Target, L-rhamnose mutarotase from Pseudomonadota: MKPGTVEEYRRRHDAIWPELTTLLTETGIRDYSIFLDEDSLSLFAVLRLLPQNSRDSLPDHPVMRRWWDYMAPLMEVEPGNRPVEWPLPLLFHMD

Starting binder, an 85-residue miniprotein: SLRVRMLFRAAIYILIKLGQMGEPDPKSYKILKKMAKRTKKKLKRLEKEGVAEKDKEKVESIKQMLKAILKVVNSPDENWVVGQQ

Predicted starting complex, target first:
């Protein structure tokens, strides 16, 4: 995360768009939590995927892309405003 | 306080190890589960002694991290995704 953005990041997630919550649920995502390491400003995500899920389609969904565009000013992002990930095989991280 | 910070770092360490693991390994899960339970016990003891007002939010964060960690290690048959941004 960028320095000085933690409060705004939390505020935007407290007011997460209902259509994004619906999309994530319909995609098959459950038990989704985001934690901040205050020392490194790194975010850690934990979530559960149902056996039948459409996680691979999320990066192309209009609601998901609009959310990433909305959150991009607070975060380190890749091209297309996908969040920067540590070099682990975690491809999905929802703000 | 230093004790609260140490417990926070312990929970973060476990999250890092879970995210690095890739495939669930029963031996690693057993080790991380023991670490999470030990951290949880230390946190409960610290709460019983009293938590300074400035530390209450961080203590709650540690609790939520440990809760999520324990869900993961107690449910190895589920498809969990743990990662760092």
């Amino acid at each position: 995360m960028k320095p000085g953005t933690v409060e705004e990041y939390r505020r935007r997630h407290d007011a997460i768009w209902p259509e994004l919550t619906t999309l994530l649920t319909e995609t098959g995502i459950r038990d989704y939590s985001i934690f901040l390491d205050e020392d490194s400003l790194s975010l850690f995500a934990v979530l559960r995927l149902l056996p039948q899920n459409s996680r691979d389609s999320l990066p192309d969904h209009p609601v998901m892309r609009r959310w990433w565009d909305y959150m991009a000013p607070l975060m380190e992002v890749e091209p297309g405003n996908r969040p920067v990930e540590w070099p682990l095989p975690l491809l999905f991280h929802m703000d | 306080s230093l004790r609260v910070r140490m417990l926070f770092r312990a929970a973060i360490y476990i999250l890092i190890k879970l995210g690095q693991m890739g495939e669930p390994d029963p031996k690693s899960y057993k080790i991380l589960k023991k670490m999470a339970k030990r951290t949880k016990k230390k946190l409960k003891r610290l709460e019983k002694e009293g938590v300074a007002e400035k530390d209450k939010e961080k203590v709650e964060s540690i609790k939520q991290m440990l809760k999520a960690i324990l869900k993961v290690v107690n449910s190895p048959d589920e498809n969990w995704v743990v990662g760092q941004q």

The site is a sheet on the target. The binder's terminal strand pairs with its edge along Leu43 to Leu49, while two helices cover Phe35, Phe44 and the acidic Asp31, Asp37 and Asp39. All structures and binding outcomes here are computed, not measured.

Each round changes the working design, the best binder so far. Changed residues always belong to the binder, and the partners they touch to the target.

## Round 1

What follows from asparagine 79 to isoleucine, valine 82 to glutamate and glutamine 84 to glutamate? Asn79 pairs with Leu49, Val82 touches Val46, and Gln84 meets Ser42, Phe44 and Trp86.

Result: Binding is predicted to be severely impaired, with no reliable pose. A charge beside hydrophobic Val46 may be costly.

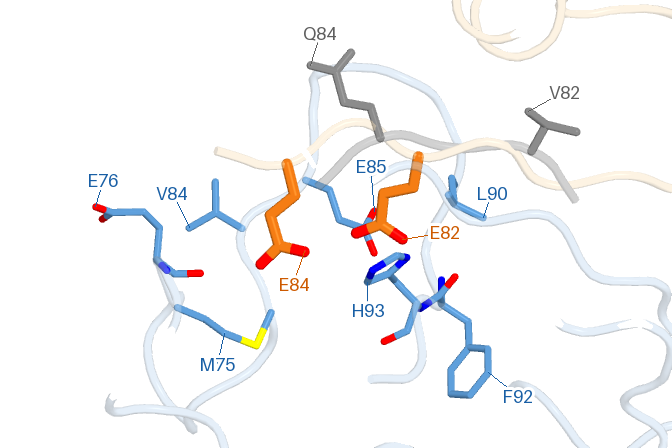
Glutamates 82 and 84, overlaid on the earlier pose near target Val84 and Glu85, with old side chains gray, new ones orange and target residues blue. Dashes in these pictures mark polar contacts in a single prediction; the text counts only contacts that most of the models share.

## Round 2

How do leucine 15 to methionine, asparagine 79 to glutamine and glutamine 84 to phenylalanine fare? Leu15 and Gln84 both touch Phe44; Asn79 pairs with Leu49.

Result: The prediction hardly moves. Met15 also reaches Phe35 and Val46, and Gln79 keeps its pairing, but Phe84 retains only Phe44. Gains and losses may cancel.

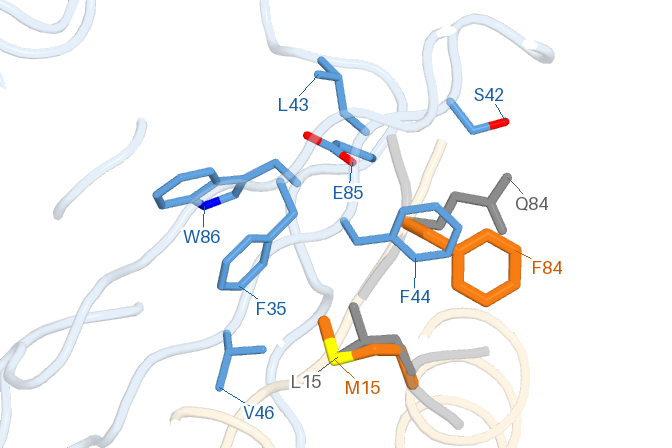
Leucine 15 to methionine and glutamine 84 to phenylalanine, with target Phe35, Phe44 and Trp86.

## Round 3

Met65 rests on Phe35, and Asn79 on Leu49. What about methionine 65 to leucine with asparagine 79 to aspartate?

Result: Predicted binding stays level. Both contacts survive, probably because leucine remains hydrophobic and backbone pairing needs no particular side chain.

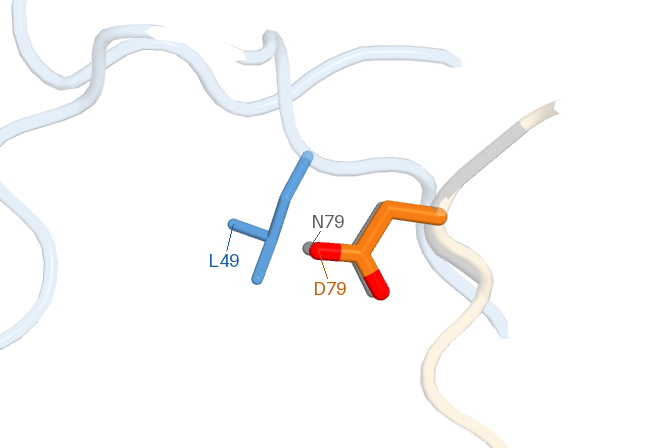
Asparagine 79 to aspartate, beside target Leu49.

## Round 4

Leu15 touches Phe44, while Asn79 and Gly83 pair with Leu49 and Ala45. What comes of leucine 15 to tyrosine, asparagine 79 to isoleucine and glycine 83 to arginine?

Result: The variant comes out far behind in the prediction and cannot be placed confidently. The bulk of Tyr15 or Arg83 may crowd the interface.

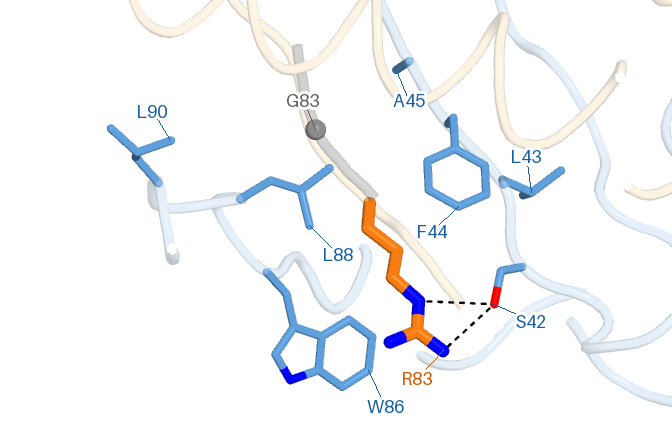
Glycine 83 to arginine, near target Phe44, Ala45 and Trp86.

## Round 5

What do phenylalanine 8 to valine, glycine 19 to alanine and methionine 65 to leucine do? The old residues touch Asp37, Leu88 (faintly) and Phe35, respectively.

Result: Predicted binding is much the same. Leu65 keeps Phe35, while Val8 and Ala19 find no lasting partner, suggesting that Phe8 contributes little.

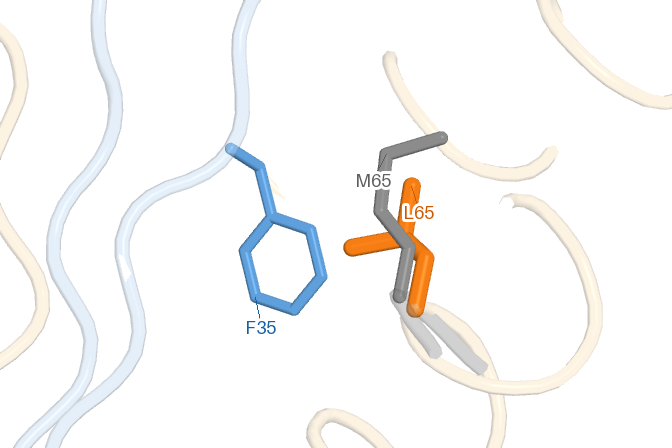
Methionine 65 to leucine, beside target Phe35.

## Round 6

Gly19 grazes Leu88, Glu78 touches Arg48, and Asn79 pairs with Leu49. How do glycine 19 to phenylalanine, glutamate 78 to aspartate and asparagine 79 to isoleucine compare?

Result: The prediction is a draw. Phe19 finds no partner, and the other two keep their contacts. Ile79 alone therefore seems unlikely to explain rounds 1 and 4.

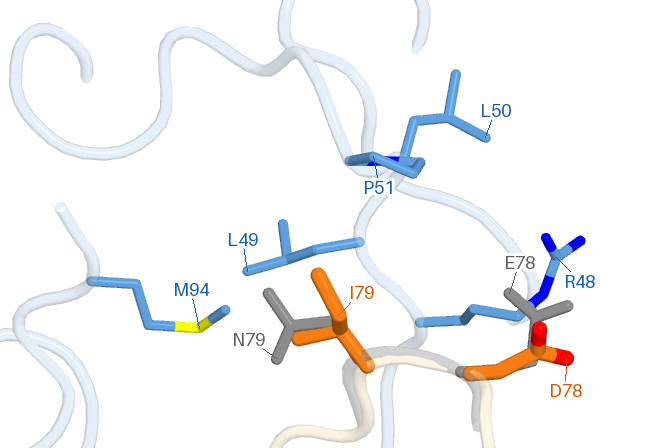
Glutamate 78 to aspartate and asparagine 79 to isoleucine, with target Arg48 and Leu49.

## Round 7

What happens with lysine 58 to tyrosine, glutamine 64 to glutamate and valine 82 to alanine? Lys58 and Gln64 brush Glu38 and Phe35; Val82 sits against Val46.

Result: The set is predicted to impair binding. Tyr58 has no steady partner, Glu64 still brushes Phe35, and Ala82 only skims Ala45 and Val46. Lost hydrophobic packing is a plausible cause.

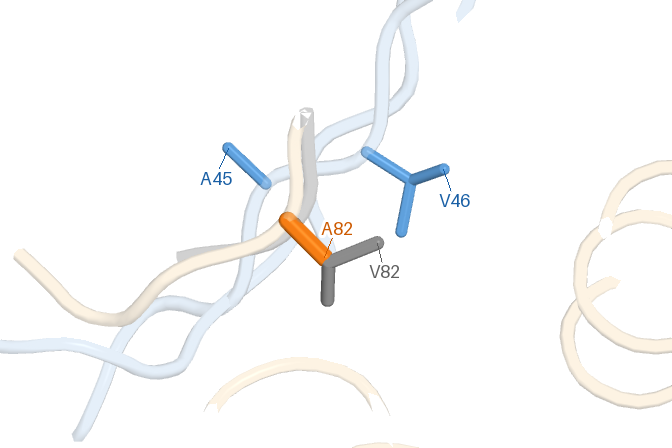
Valine 82 to alanine, with target Ala45 and Val46.

## Round 8

Phe8 touches Asp37, Lys71 forms a salt bridge with Asp31, and Val72 grazes Val46. What about phenylalanine 8 to methionine, lysine 71 to aspartate and valine 72 to glutamate?

Result: Predicted binding falls sharply, leaving no dependable pose. Asp71 may repel Asp31, and Glu72 may put charge in a hydrophobic spot.

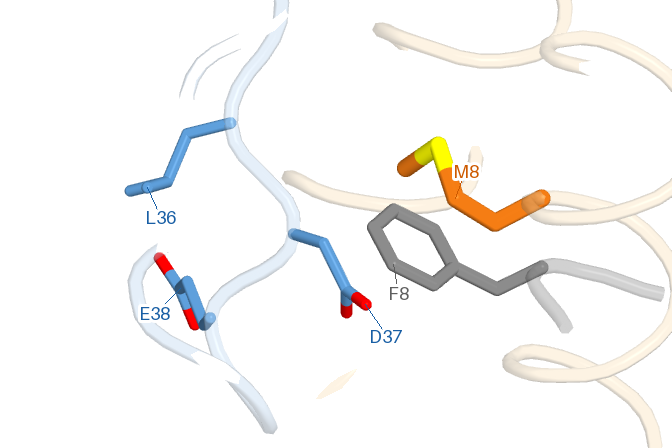
Phenylalanine 8 to methionine, near target Asp37 and Glu38.

## Round 9

Gln64 brushes Phe35, and Gln84 hydrogen-bonds to Ser42 and Trp86 beside Phe44. Do glutamine 64 to glycine and glutamine 84 to histidine matter?

Result: Hardly, in the prediction. Gly64 still brushes Phe35 and His84 keeps only Phe44, so those hydrogen bonds appear dispensable.

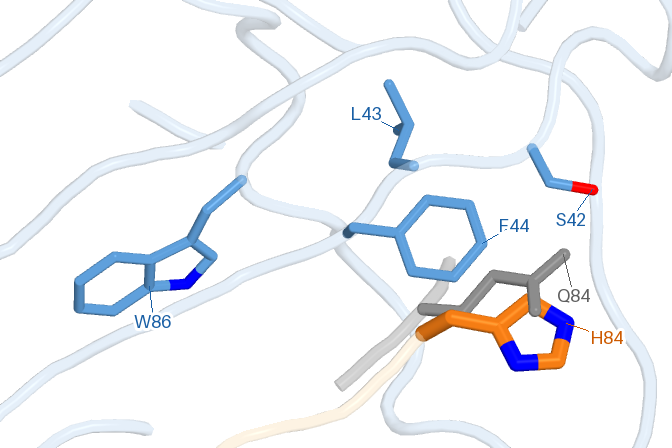
Glutamine 84 to histidine, with target Ser42, Phe44 and Trp86.

## Round 10

Where do isoleucine 12 to leucine, valine 81 to alanine and valine 82 to asparagine lead? Ile12 touches Asp37 and Phe44; the valines cover Val46, Leu47 and Leu49.

Result: This design comes out far behind, with no convincing predicted pose. Valines favor strands and bury hydrophobic surface, so losing both may undo the pairing.

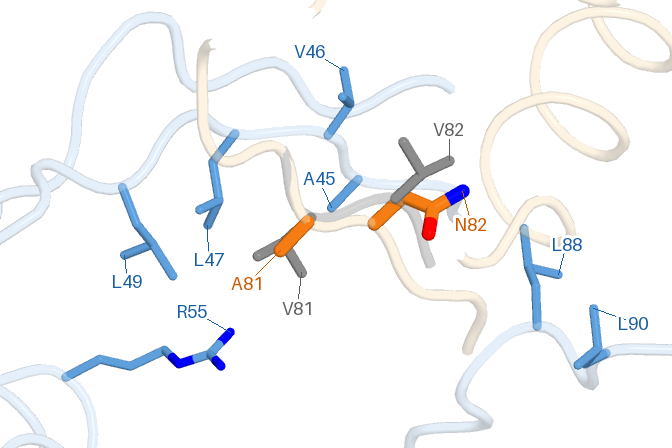
Valine 81 to alanine and valine 82 to asparagine, near target Val46, Leu47 and Leu49.

## Round 11

Gly83 pairs with Ala45, and Gln84 with Trp86. What is the effect of glycine 83 to proline and glutamine 84 to glutamate?

Result: Predicted binding holds steady. Pro83 leans on Ala45 without the hydrogen bond, and Glu84 loses contact. This tolerance points toward Glu82 as the problem in round 1.

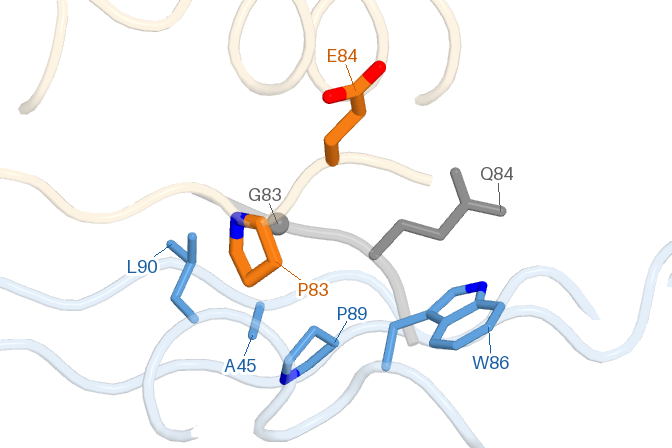
Glycine 83 to proline and glutamine 84 to glutamate near target Ala45 and Trp86, with the old binder overlaid on the new pose.

## Round 12

Asn79, Gly83 and Gln84 pair with Leu49, Ala45 and Trp86. What do asparagine 79 to tyrosine, glycine 83 to alanine and glutamine 84 to isoleucine bring?

Result: The trio is predicted to improve binding and enters the working design. Tyr79 hydrogen-bonds to Asp31 and packs against Leu47 and Arg48. Ala83 pairs with Trp86 beside Phe44, and Ile84 pairs with Leu43.

Each inherits partners from the next binder position, so the strand appears to have slid by one residue. The new alignment may fit better, though no single change can be credited.

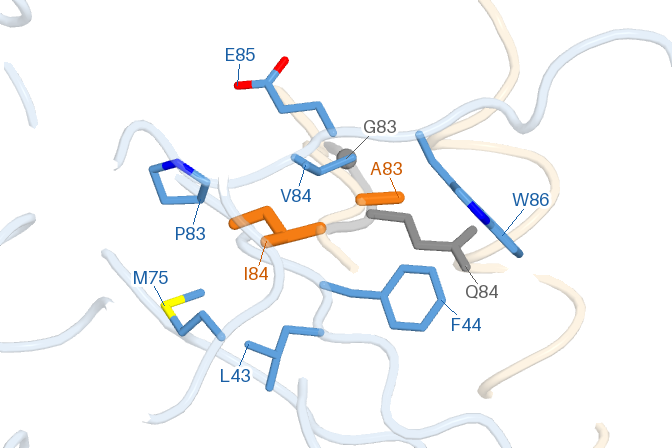
Glycine 83 to alanine and glutamine 84 to isoleucine, with target Leu43, Phe44 and Trp86.

## Round 13

Gln64 now rests on Phe35, and Trp80 on Leu47 and Leu49. How do glutamine 64 to alanine and tryptophan 80 to glutamate fare?

Result: The pair comes out ahead in the prediction, and both are kept. Ala64 still touches Phe35. Glu80 preserves backbone pairing with Leu47 and adds a salt bridge to Arg55, a likely but unisolated source of the gain.

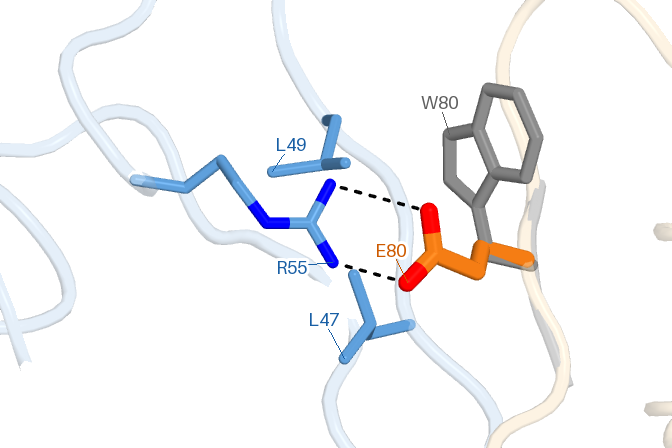
Tryptophan 80 to glutamate, with target Leu47, Leu49 and Arg55.

## Round 14

Arg9 bridges to Asp37 and Asp39, Lys71 to Asp31, and Ile84 pairs with Leu43. What about arginine 9 to glutamate, lysine 71 to tyrosine and isoleucine 84 to tyrosine?

Result: Binding is predicted to be impaired. Tyr84 adds contacts with Pro83 and Glu85, but Glu9 faces the like charge of Asp39 and Tyr71 loses Asp31. The broken salt bridges probably dominate.

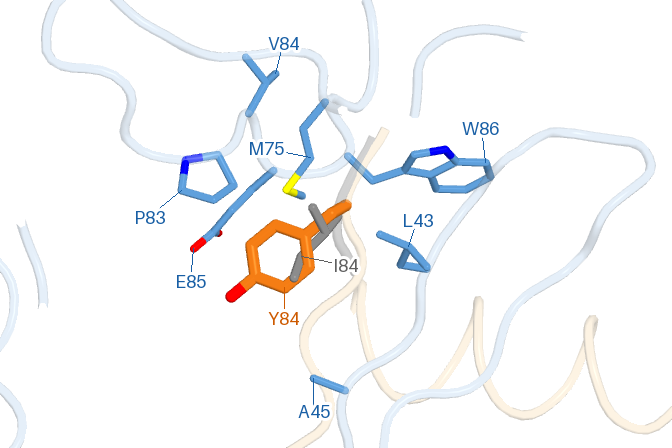
Isoleucine 84 to tyrosine, with target Leu43, Pro83 and Glu85.

## Round 15

What follows from lysine 71 to glutamate and valine 82 to phenylalanine? Lys71 bridges to Asp31; Val82 now pairs with Ala45 and touches Glu85.

Result: The variant falls behind in the prediction. Phe82 adds packing on Ala45 and Leu47, but Glu71 has no partner, and binder Glu78 loses its bridge to Arg48. Lost charge pairing may again be responsible.

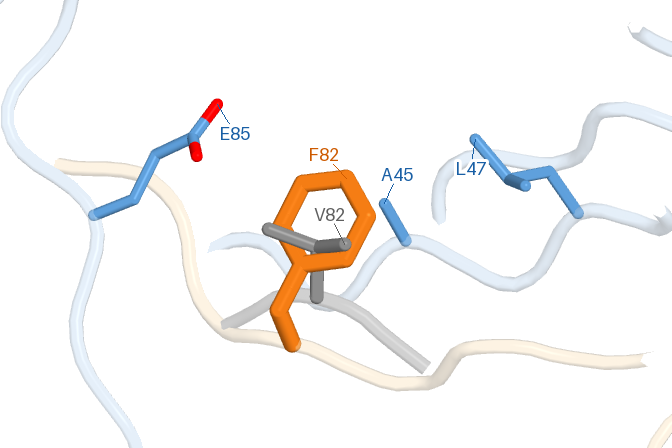
Valine 82 to phenylalanine, with target Ala45, Leu47 and Glu85.

## Round 16

Ile16 touches Phe44, while Leu32 has no steady partner. What do isoleucine 16 to serine and leucine 32 to tyrosine do?

Result: Predicted binding barely shifts. Ser16 still reaches Phe44 and Tyr32 stays clear, so position 16 seems not to need bulk.

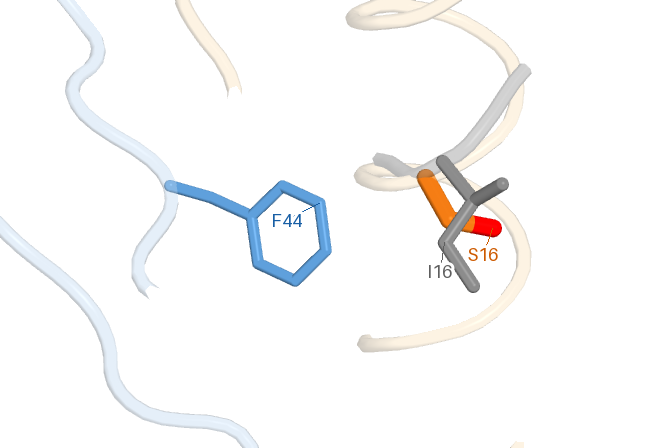
Isoleucine 16 to serine, beside target Phe44.

## Round 17

Neither Gly19 nor Ser28 steadily touches the target. What comes of glycine 19 to alanine and serine 28 to leucine?

Result: The prediction is essentially unchanged, probably because both remain outside the interface.

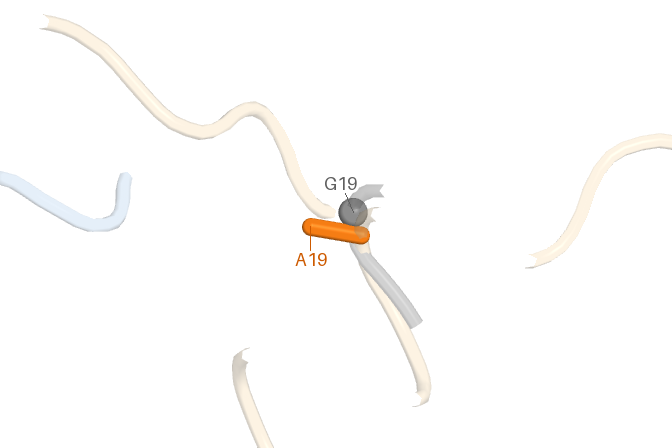
Glycine 19 to alanine, with no target residue near enough to draw.

## Round 18

Arg5 bridges to Asp39, Ile12 touches Asp37 and Phe44, and Gln20 grazes Trp86. How do arginine 5 to glutamine, isoleucine 12 to serine and glutamine 20 to asparagine compare?

Result: They are predicted to impair binding. Asn20 reaches Leu88, but Gln5 and Ser12 lose their partners, and binder Arg9 releases Asp37. The helix probably loses both electrostatic and hydrophobic support.

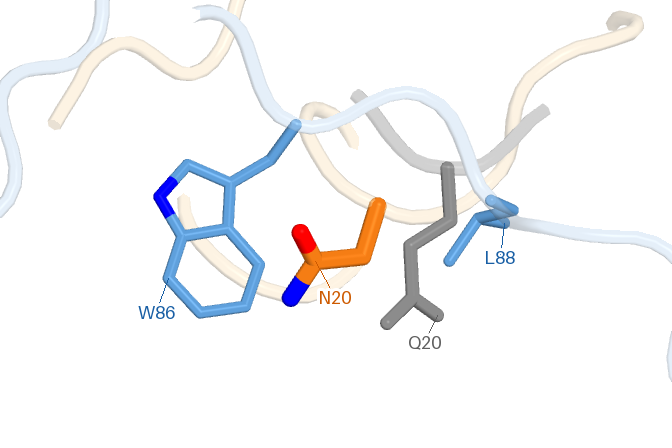
Glutamine 20 to asparagine, with target Trp86 and Leu88.

## What this target wants

The best design carries the five changes from rounds 12 and 13, and comes out far ahead of the start, with a confidently predicted interface: SLRVRMLFRAAIYILIKLGQMGEPDPKSYKILKKMAKRTKKKLKRLEKEGVAEKDKEKVESIKAMLKAILKVVNSPDEYEVVAIQ

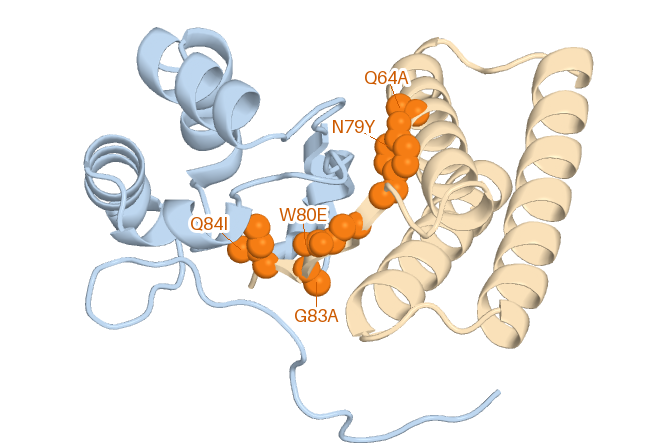
The final complex, with the target pale blue, the binder pale orange and changed side chains as orange spheres.

The predictions favor a strand paired along the target's sheet edge. It carries Tyr79 against target Asp31 and Arg48, acids at 78 and 80 facing Arg48 and Arg55, valine at 82, small Ala83 beside Phe44 and Trp86, and hydrophobic Ile84 on Leu43.

On the helices, they favor positive side chains at binder positions 5, 9 and 71 opposite the target's aspartates, and hydrophobic ones at 12, 15, 65 and 68 over Phe44 and Phe35. Positions 16, 19, 28 and 32 appear tolerant.

Though the evidence comes from combined changes, the predictions argue against removing or reversing those positive charges, crowding position 83 with arginine, and making positions 12 or 82 small or polar.